The target was a WG repeat-containing protein from Nostoc sp.

Target sequence: MIDHKYGYINHRQKFIIPPYFDMARNFSHGLAAVNVSGQVSLFFGIIGGKWGYINKRGEWAIVPKFDEAGSFFNGVARVEVSGRKYYINDRGESIL

Starting binder sequence: QFFTYAEMERLSRQGPLVISRSQERAMLRRNRREARRRGPAAAAEDLKQLYPVRVISDEEAARQ

Computed backbone of the complex, before any changes:
């Protein structure tokens, strides 16, 4: 079992967002997908927990609620809840 | 500095940067010293580009 935490540093190697998260993706569109309350597995990556999105100040833009969450690309991100995959805007609203 | 500019650019494209708990503590001490000396304009510059970092134990870092 590996217990790693993720945070964010800037180009000057200063911690901007402390390592609070169980998984973290790159910032894109000013938001980053992060996982809380998950467990890391060597064979399966992150398991359990919920994904949300933070802004560059480490504040929740979309509170943790997704089982899977991709990075934003062109203002849209792919997410999954209970096996259902769909797309959201930067406010967390489903795009149809 | 824990990474050169070239290392940050190259490694960040391959995945999160990896640091030890000792490096994390050193960075946080530096943050506190710099925060006392820098003004609001520097805070905005600090947020322009952020890189994900995975923090591992010092024991695991020594094995790598």
């Amino acid at each position: 079992m590996i217990d790693h935490k993720y945070g964010y540093i800037n180009h000057r190697q200063k911690f901007i967002i402390p390592p609070y998260f169980d998984m973290a993706r790159n910032f894109s569109h000013g938001l980053a997908a992060v996982n809380v309350s998950g467990q890391v597995s060597l064979f399966f990556g992150i398991i359990g927990g919920k994904w949300g999105y933070i802004n560059k100040r480490g504040e929740w833009a979309i509170v943790p609620k997704f089982d899977e969450a991709g990075s934003f690309f062109n203002g849209v991100a792919r997410v999954e809840v209970s096996g259902r995959k769909y797309y959201i805007n930067d406010r967390g609203e489903s795009i149809l | 500095q824990f990474f050169t500019y070239a290392e940050m650019e190259r490694l960040s494209r391959q995945g999160p940067l990896v640091i030890s708990r000792s490096q994390e503590r050193a960075m946080l001490r530096r943050n506190r010293r710099e925060a006392r000396r820098r003004g609001p304009a520097a805070a905005a510059e600090d947020l322009k580009q952020l890189y994900p970092v995975r923090v591992i134990s010092d024991e695991e870092a020594a094995r790598q």

Nothing was measured: every structure and every effect on binding described here is a computed prediction.

## Variant 1: position 51

Binder Tyr51, which paired its strand backbone with target Ile9 and lay against Ile9, Asn10 and His11, was changed to Phe. Predicted target engagement was comparable to that of the starting design, which remained the running best. Phe51 kept all these contacts, suggesting that the hydroxyl added little.

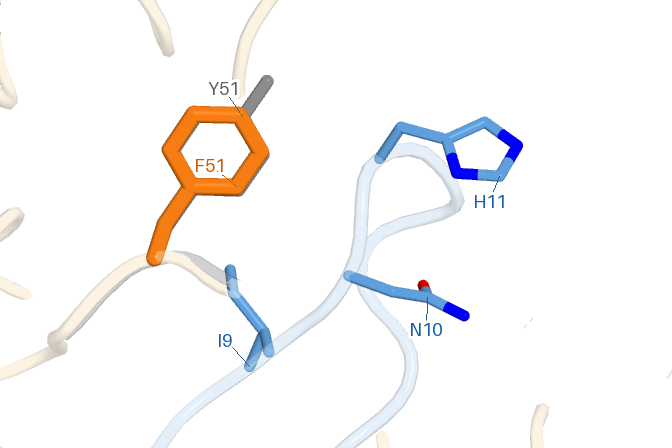
Tyr51 to Phe beside target Ile9, Asn10 and His11, with the old side chain gray, the new one orange and target residues blue. These views use one predicted model apiece and draw its polar contacts as dashes; a bond that most other predictions lack is treated as absent in the text.

## Variant 2: positions 2, 3, 45 and 51

The binder swaps were Phe2 to Ala, Phe3 to Gln, Glu45 to Pro and Tyr51 to His. Both phenylalanines had hydrogen-bonded through their backbones to target Gln13, while Glu45 grazed target His11 and Tyr51 rested against it. With these swaps included, the binder was predicted to underperform the running best.

Ala2 and Gln3 made no lasting contact, and His51 kept only its backbone pairing. Lost packing may have mattered, as may a proline within a helix.

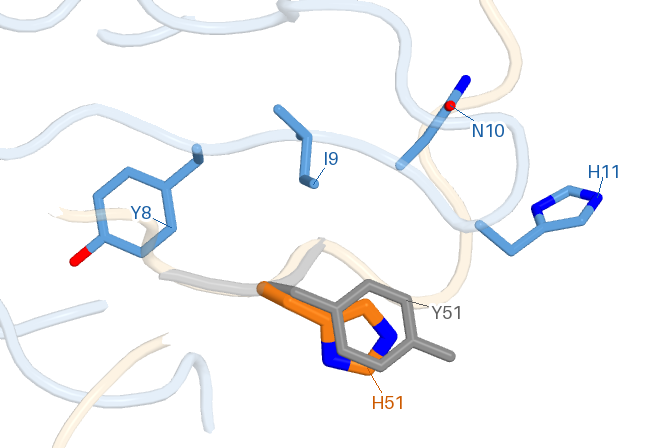
Tyr51 to His beside target Tyr8, Ile9, Asn10 and His11.

## Variant 3: positions 3, 27, 46 and 49

This variant combined Phe3 to Ser, Met27 to Leu, Asp46 to Glu and Gln49 to Glu. On the target, Phe3 had touched Gln13, Met27 had met Ile9 and Phe15, Asp46 had bonded to Asn10 and Lys14, and Gln49 had skimmed Ile9 through His11. The swaps appeared to leave predicted binding about the same and were not kept.

Glu46 preserved the salt bridge to target Lys14, and Leu27 still met target Phe15, so conserved chemistry probably cushioned the change. Ser3 barely reached the target, suggesting that the Phe3 ring was dispensable here.

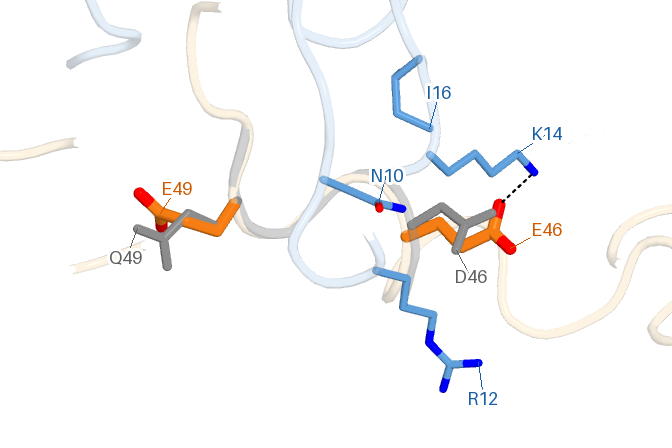
Asp46 to Glu and Gln49 to Glu near target Asn10, Arg12, Lys14 and Ile16.

## Variant 4: positions 17, 24, 34 and 50

The swaps were Leu17 to Asn, Glu24 to Pro, Glu34 to Tyr and Leu50 to Gln. Leu17 had touched target Ile9, Glu24 target Phe15 and Pro19, and Glu34 very little. Leu50 had nestled among target Tyr8, Asn10, Ile16, Phe27 and Lys56. The variant was expected to bind far less tightly than the running best.

No reliable bound structure emerged. Making two hydrophobic contacts polar and placing proline in a helix were both plausible causes.

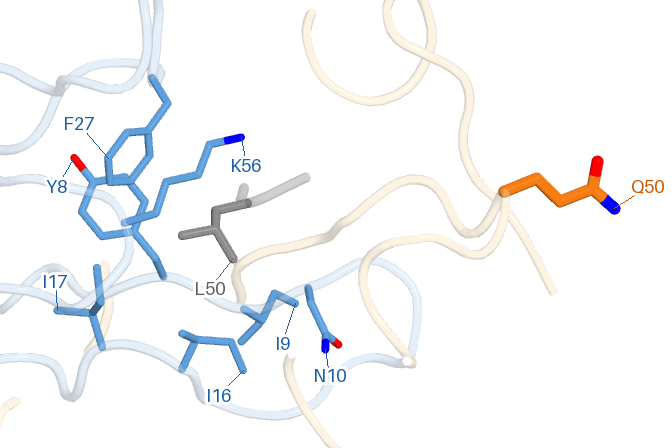
Leu50 to Gln, laid onto the earlier design's pose, among target Tyr8, Ile16, Phe27 and Lys56.

## Variant 5: positions 2, 46 and 60

Phe2 to Tyr came with Asp46 to Trp and Glu60 to Tyr. The old residues had hydrogen-bonded to target Gln13, Asn10 and His4 respectively, and Asp46 had formed a salt bridge with target Lys14. In brief, the set seemed to hurt predicted binding.

Tyr2 now leaned on target Arg12, Trp46 on target Ile16 and Arg57, and Tyr60 on target Ile2. Aromatic packing apparently did not repay the lost polar bonds.

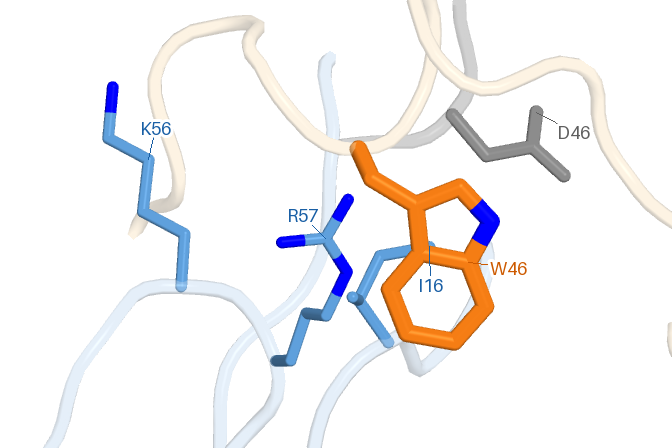
Asp46 to Trp near target Ile16, Lys56 and Arg57, with the old binder laid onto the new pose.

## Variant 6: position 24

Glu24, in the binder's second helix, had lain against target Phe15 and Pro19 and was changed to Tyr. Predicted target engagement improved, and the variant became the running best.

Tyr24 kept both contacts and reached target Ile2. Binder Val55 also gained contact with Ile2 and a backbone hydrogen bond to target His4. An aromatic ring probably suited the nonpolar patch better than a carboxylate, which is costly to withdraw from water.

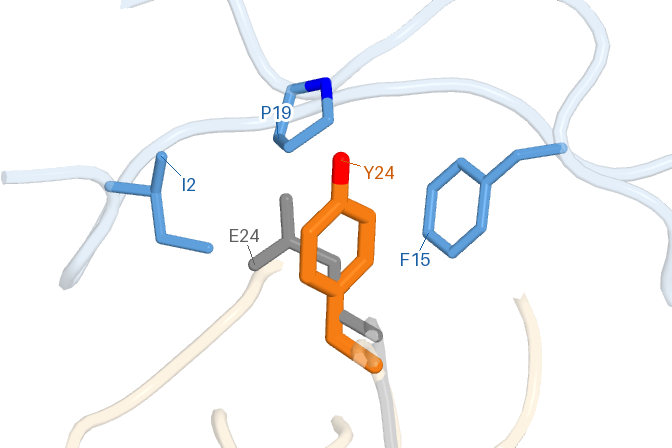
Glu24 to Tyr against target Ile2, Phe15 and Pro19.

## Variant 7: positions 42, 49, 50 and 52

The swaps were Ala42 to Ile, Gln49 to Asp, Leu50 to Ile and Pro52 to Ala. The first two, in loops, had made little or no contact. In the binder's second strand, Leu50 had occupied the site around target Tyr8 and Phe27, and Pro52 had touched target Tyr8 and Asn26. With all four swaps included, the binder was predicted to outbind the running best, and it took that place.

Ile42 reached target Ile16, Asp49 paired backbones with target His11, and Ile50 sat against target Tyr8, Phe27 and Lys56. Ala52, which has the amide hydrogen that proline lacks, added a backbone hydrogen bond to target Asn26. Extra backbone bonding and packing may have helped, although no swap was isolated.

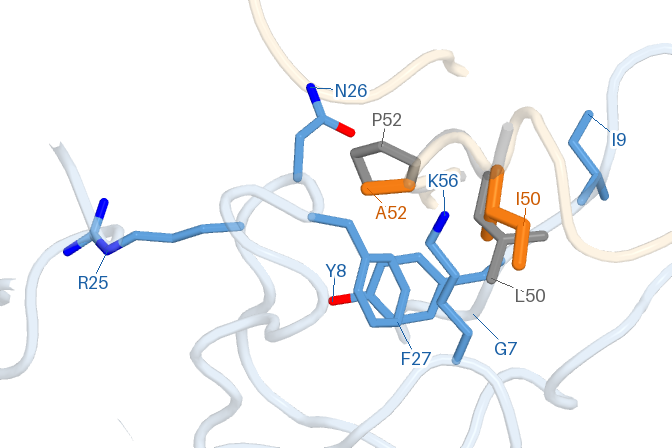
Leu50 to Ile and Pro52 to Ala beside target Tyr8, Asn26, Phe27 and Lys56.

## Variant 8: position 1

Binder Gln1, which had touched and hydrogen-bonded to target Gln13, was changed to Pro. The swap appeared to have little effect on predicted binding and was not retained. Pro1 only brushed Gln13, so the bond at this chain end was probably worth little.

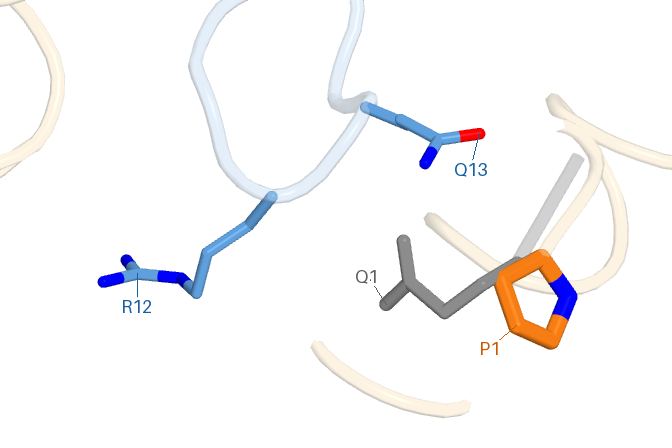
Gln1 to Pro near target Arg12 and Gln13.

## Variant 9: positions 24, 50, 51 and 57

This variant combined Tyr24 to His, Ile50 to Pro, Tyr51 to Phe and Ser57 to Thr. Tyr24 had covered the patch around target Phe15, Ile50 the site around target Phe27, and Tyr51 target Asn10 and His11, while Ser57 grazed target Asp3. It was expected to bind less tightly than the running best.

His24 and Pro50 held their sites and Thr57 met target Asp3, but Phe51 lost target Asn10, and binder Asp46 lost bonds to target Asn10 and Lys14. Proline may have distorted the strand's approach, and histidine offered a smaller, more polar ring.

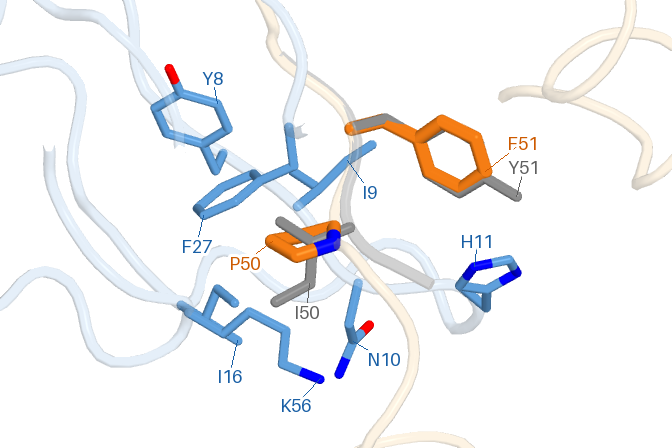
Ile50 to Pro and Tyr51 to Phe near target Tyr8, Asn10, His11 and Phe27.

## Variant 10: positions 3, 5, 49 and 51

The swaps were Phe3 to His, Tyr5 to Phe, Asp49 to Glu and Tyr51 to Ala. Phe3 had engaged target Gln13, and the other three had all contacted target His11. In short, the combination seemed to hurt modelled binding.

Glu49 and Ala51 kept their backbone pairing, but Ala51 no longer covered target Asn10 and His11. His3 and Phe5 moved to target Phe73 and Arg78 respectively. Removing the ring at binder position 51 may have helped unseat the binder's amino-terminal segment.

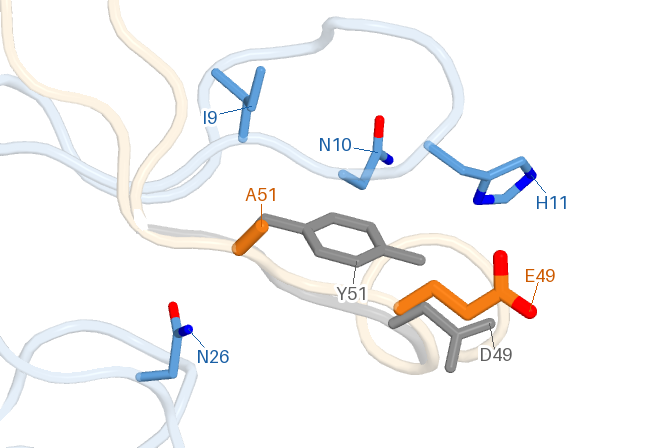
Tyr51 to Ala and Asp49 to Glu near target Ile9, Asn10, His11 and Asn26.

## Variant 11: positions 1, 31 and 47

Gln1 to Trp came with Asn31 to Lys and Leu47 to Tyr. Gln1 had bonded to target Gln13, Asn31 had touched target Lys14, and Leu47 had met target Arg57 while its backbone bonded to target Lys56. Predicted engagement fell relative to the running best.

Trp1 and Tyr47 spread over more target surface, and Lys31 bonded to the backbone of target Phe15, but Tyr47 lacked the bond to Lys56. That loss, or the added positive charge near target Lys14, may have outweighed the gains.

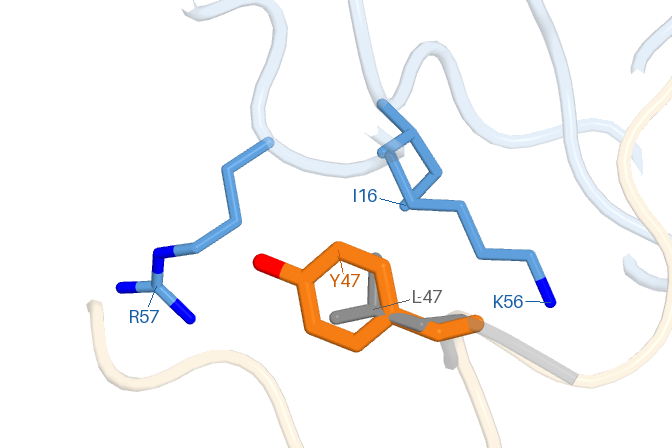
Leu47 to Tyr beside target Ile16, Lys56 and Arg57.

## Variant 12: positions 9, 51 and 57

The binder swaps were Glu9 to Arg, Tyr51 to Phe and Ser57 to Thr. Glu9, in the first helix, had made no lasting contact, Tyr51 had lain on target Asn10 and His11, and Ser57 had grazed target Asp3. With these swaps in place, the binder was predicted to outbind the running best, and all three were carried forward.

Thr57 settled against target Asp3, Phe51 kept the tyrosine's contacts, and Arg9 still had no steady partner. Threonine's extra methyl or an indirect effect of the charge reversal may have helped, but the contacts did not settle which.

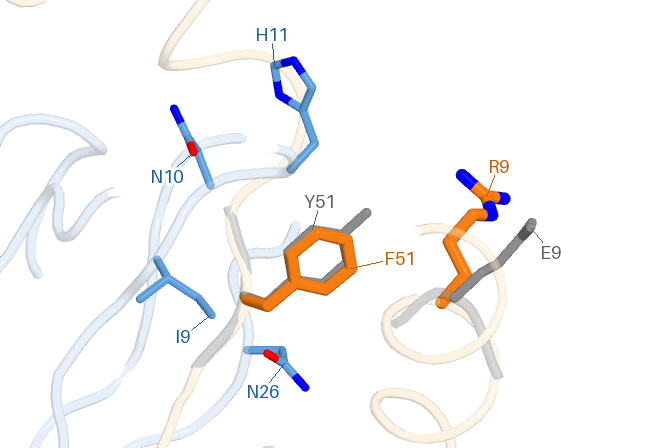
Tyr51 to Phe and Glu9 to Arg, shown with target Ile9, Asn10, His11 and Asn26.

## Variant 13: positions 50, 51, 55 and 57

This variant combined Ile50 to Leu, Phe51 to Tyr, Val55 to Phe and Thr57 to Ser. Val55 had touched target Ile2 and Pro19 and paired backbones with target His4 and Lys5. The others' partners had included target Tyr8, His11 and Asp3 respectively. The swaps appeared to impair predicted binding severely.

Phe55 lay on target Phe15 and Pro19 without the backbone pairing, Leu50 lost target Tyr8, and Ser57 lost contact, while Tyr51 behaved as before. The bulky ring at position 55 may have pried the strand's end away.

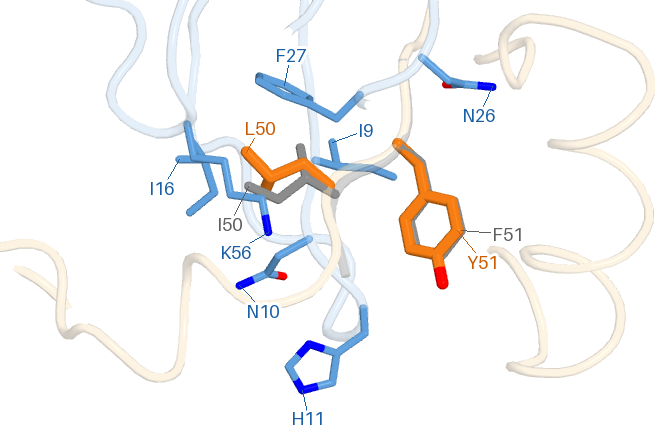
Ile50 to Leu and Phe51 to Tyr near target Asn10, His11, Ile16 and Phe27.

## Variant 14: positions 1, 3, 45 and 57

The swaps were Gln1 to Trp, Phe3 to Asn, Glu45 to Ser and Thr57 to His. Gln1 and Phe3 had rested on target Gln13, Glu45 had skimmed target His11, and Thr57 had met target Asp3. The variant was expected to bind much less tightly than the running best.

Trp1 made a backbone bond to target Gln13 and Ser45 stayed marginal, but Asn3 disengaged and His57 only brushed target His4. Loosening at both ends of the binder may have contributed, though it hardly explained so large a drop.

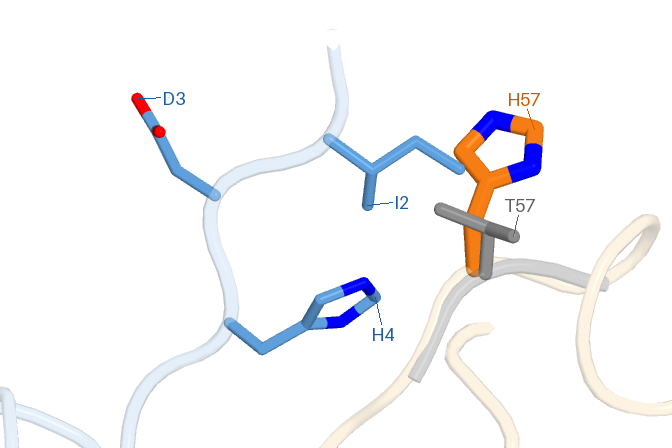
Thr57 to His near target Ile2, Asp3 and His4.

## Variant 15: positions 1, 3, 45 and 53

Gln1 to Ser and Phe3 to Tyr, both formerly against target Gln13, joined Glu45 to Leu at the interface's edge and Val53 to Pro in mid-strand. Val53 had paired backbones with target Gly7 and touched target Gly7, Tyr8 and Phe15. In sum, the set seemed to hurt predicted binding greatly.

The binder docked differently, with Ser1, Tyr3 and Pro53 out of steady contact. Proline cannot donate a backbone hydrogen bond and probably disrupted the strand pairing, although it was not tested alone.

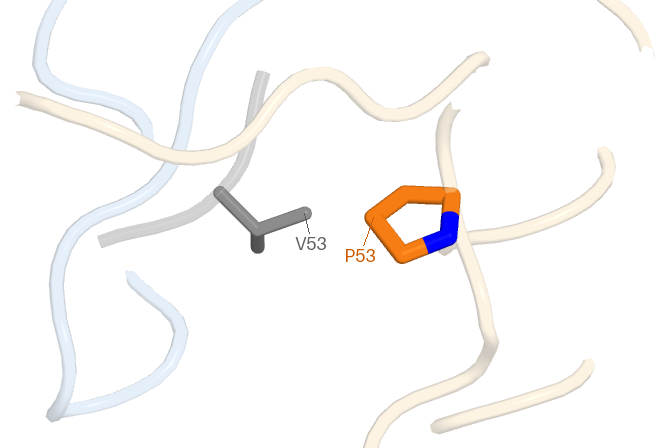
Val53 to Pro, with the old binder laid onto the new pose and no target residue near enough to draw.

## Variant 16: positions 3, 24, 49 and 60

The swaps were Phe3 to Ala, Tyr24 to Pro, Asp49 to Thr and Glu60 to Asn. Tyr24 had covered target Ile2, Phe15 and Pro19, and the others had hydrogen-bonded to target Gln13, His11 and His4 respectively. Predicted engagement was sharply reduced relative to the running best.

The binder could not be placed reliably. Variant 4 had shared both this result and Pro24, which suggested, without proving, that proline damaged the second helix.

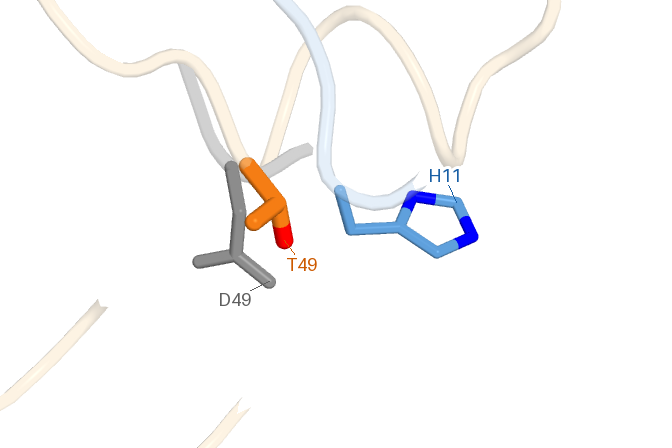
Asp49 to Thr beside target His11.

## Variant 17: positions 38, 50 and 57

Arg38 to Gln came with Ile50 to Leu and Thr57 to Ser. Arg38 had sat near the like charge of target Arg12, Ile50 against target Tyr8, Phe27 and Lys56, and Thr57 against target Asp3. As long as it carried these swaps, the binder was predicted to underperform the running best.

Gln38 removed the like-charge pairing, but Leu50 again traded target Tyr8 for Asn10 and Ile16, and Ser57 barely reached Asp3. Beta-branched side chains may have fitted these sites better. The steeper fall of variant 13, which shared those two swaps, cast further suspicion on Phe55.

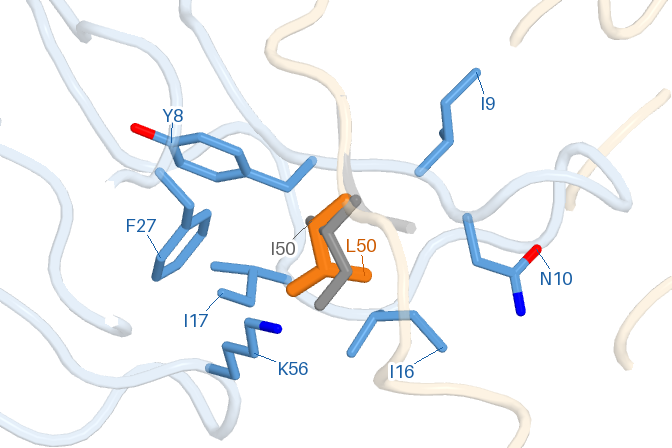
Ile50 to Leu among target Tyr8, Asn10, Ile16, Phe27 and Lys56.

## Variant 18: positions 24, 34 and 45

The swaps were Tyr24 to Lys, Glu34 to Leu and Glu45 to Arg. Tyr24 had covered target Ile2, Phe15 and Pro19, while the two helical glutamates had grazed target Arg12 and His11 respectively. Together the swaps appeared to impair predicted binding severely.

Lys24 lost target Ile2, Leu34 met target Lys14, and Arg45 approached target Arg12. Binder Asp46 also lost its salt bridge. Poorer nonpolar coverage and a more positive binder facing basic target residues were both likely costs.

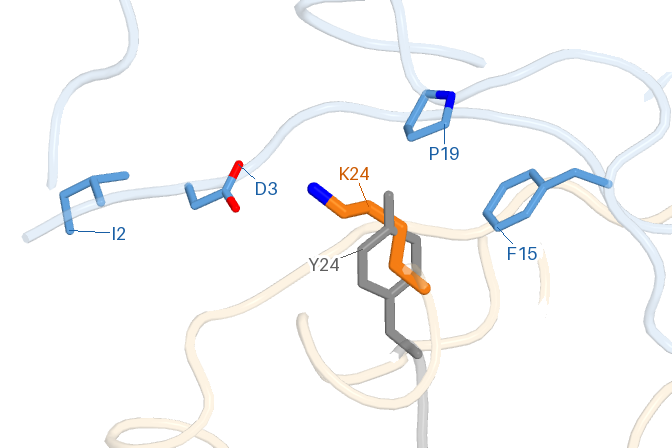
Tyr24 to Lys near target Ile2, Asp3, Phe15 and Pro19.

## What the predictions favored

Variant 12 was the best design overall, predicted to bind far better than the start and modelled with a confident interface. It carried Glu9 to Arg, Glu24 to Tyr, Ala42 to Ile, Gln49 to Asp, Leu50 to Ile, Tyr51 to Phe, Pro52 to Ala and Ser57 to Thr.

Final sequence: QFFTYAEMRRLSRQGPLVISRSQYRAMLRRNRREARRRGPAIAAEDLKDIFAVRVITDEEAARQ

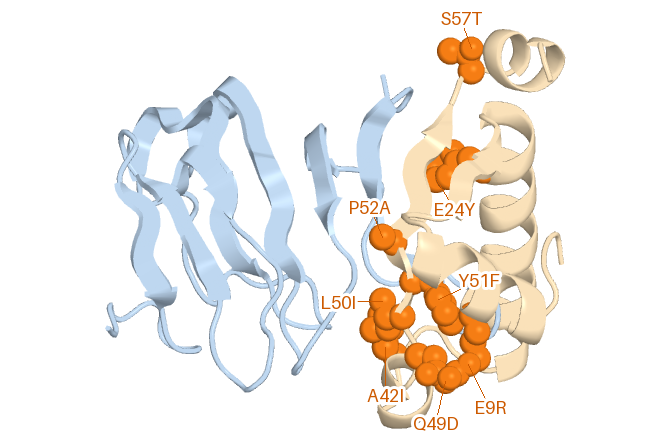
The final complex, with the target pale blue, the binder pale orange and side chains that differ from the start as orange spheres.

The predictions favored a binder whose residues 49 to 55 paired backbones along the target stretch from His4 to His11. Within that binder segment, they favored Ile at 50 against target Tyr8 and Phe27, Phe or Tyr at 51 over target His11, Ala at 52, and compact valines at 53 and 55. The clearest single preference was for Tyr at binder position 24, on the nonpolar patch of target Ile2, Phe15 and Pro19. Around this core, the best design held an acid at 46 for target Lys14, Ile at 42 for target Ile16, and Thr at 57 for target Asp3. Most of these preferences rested on grouped swaps.

The predictions disfavored variants with proline at binder positions 24, 50 or 53, a bulky ring at 55, Ala or His at 51, or added positive charge near target Arg12 and Lys14. Variants that gained aromatic packing while giving up backbone hydrogen bonds or the salt bridge were also predicted to bind less well.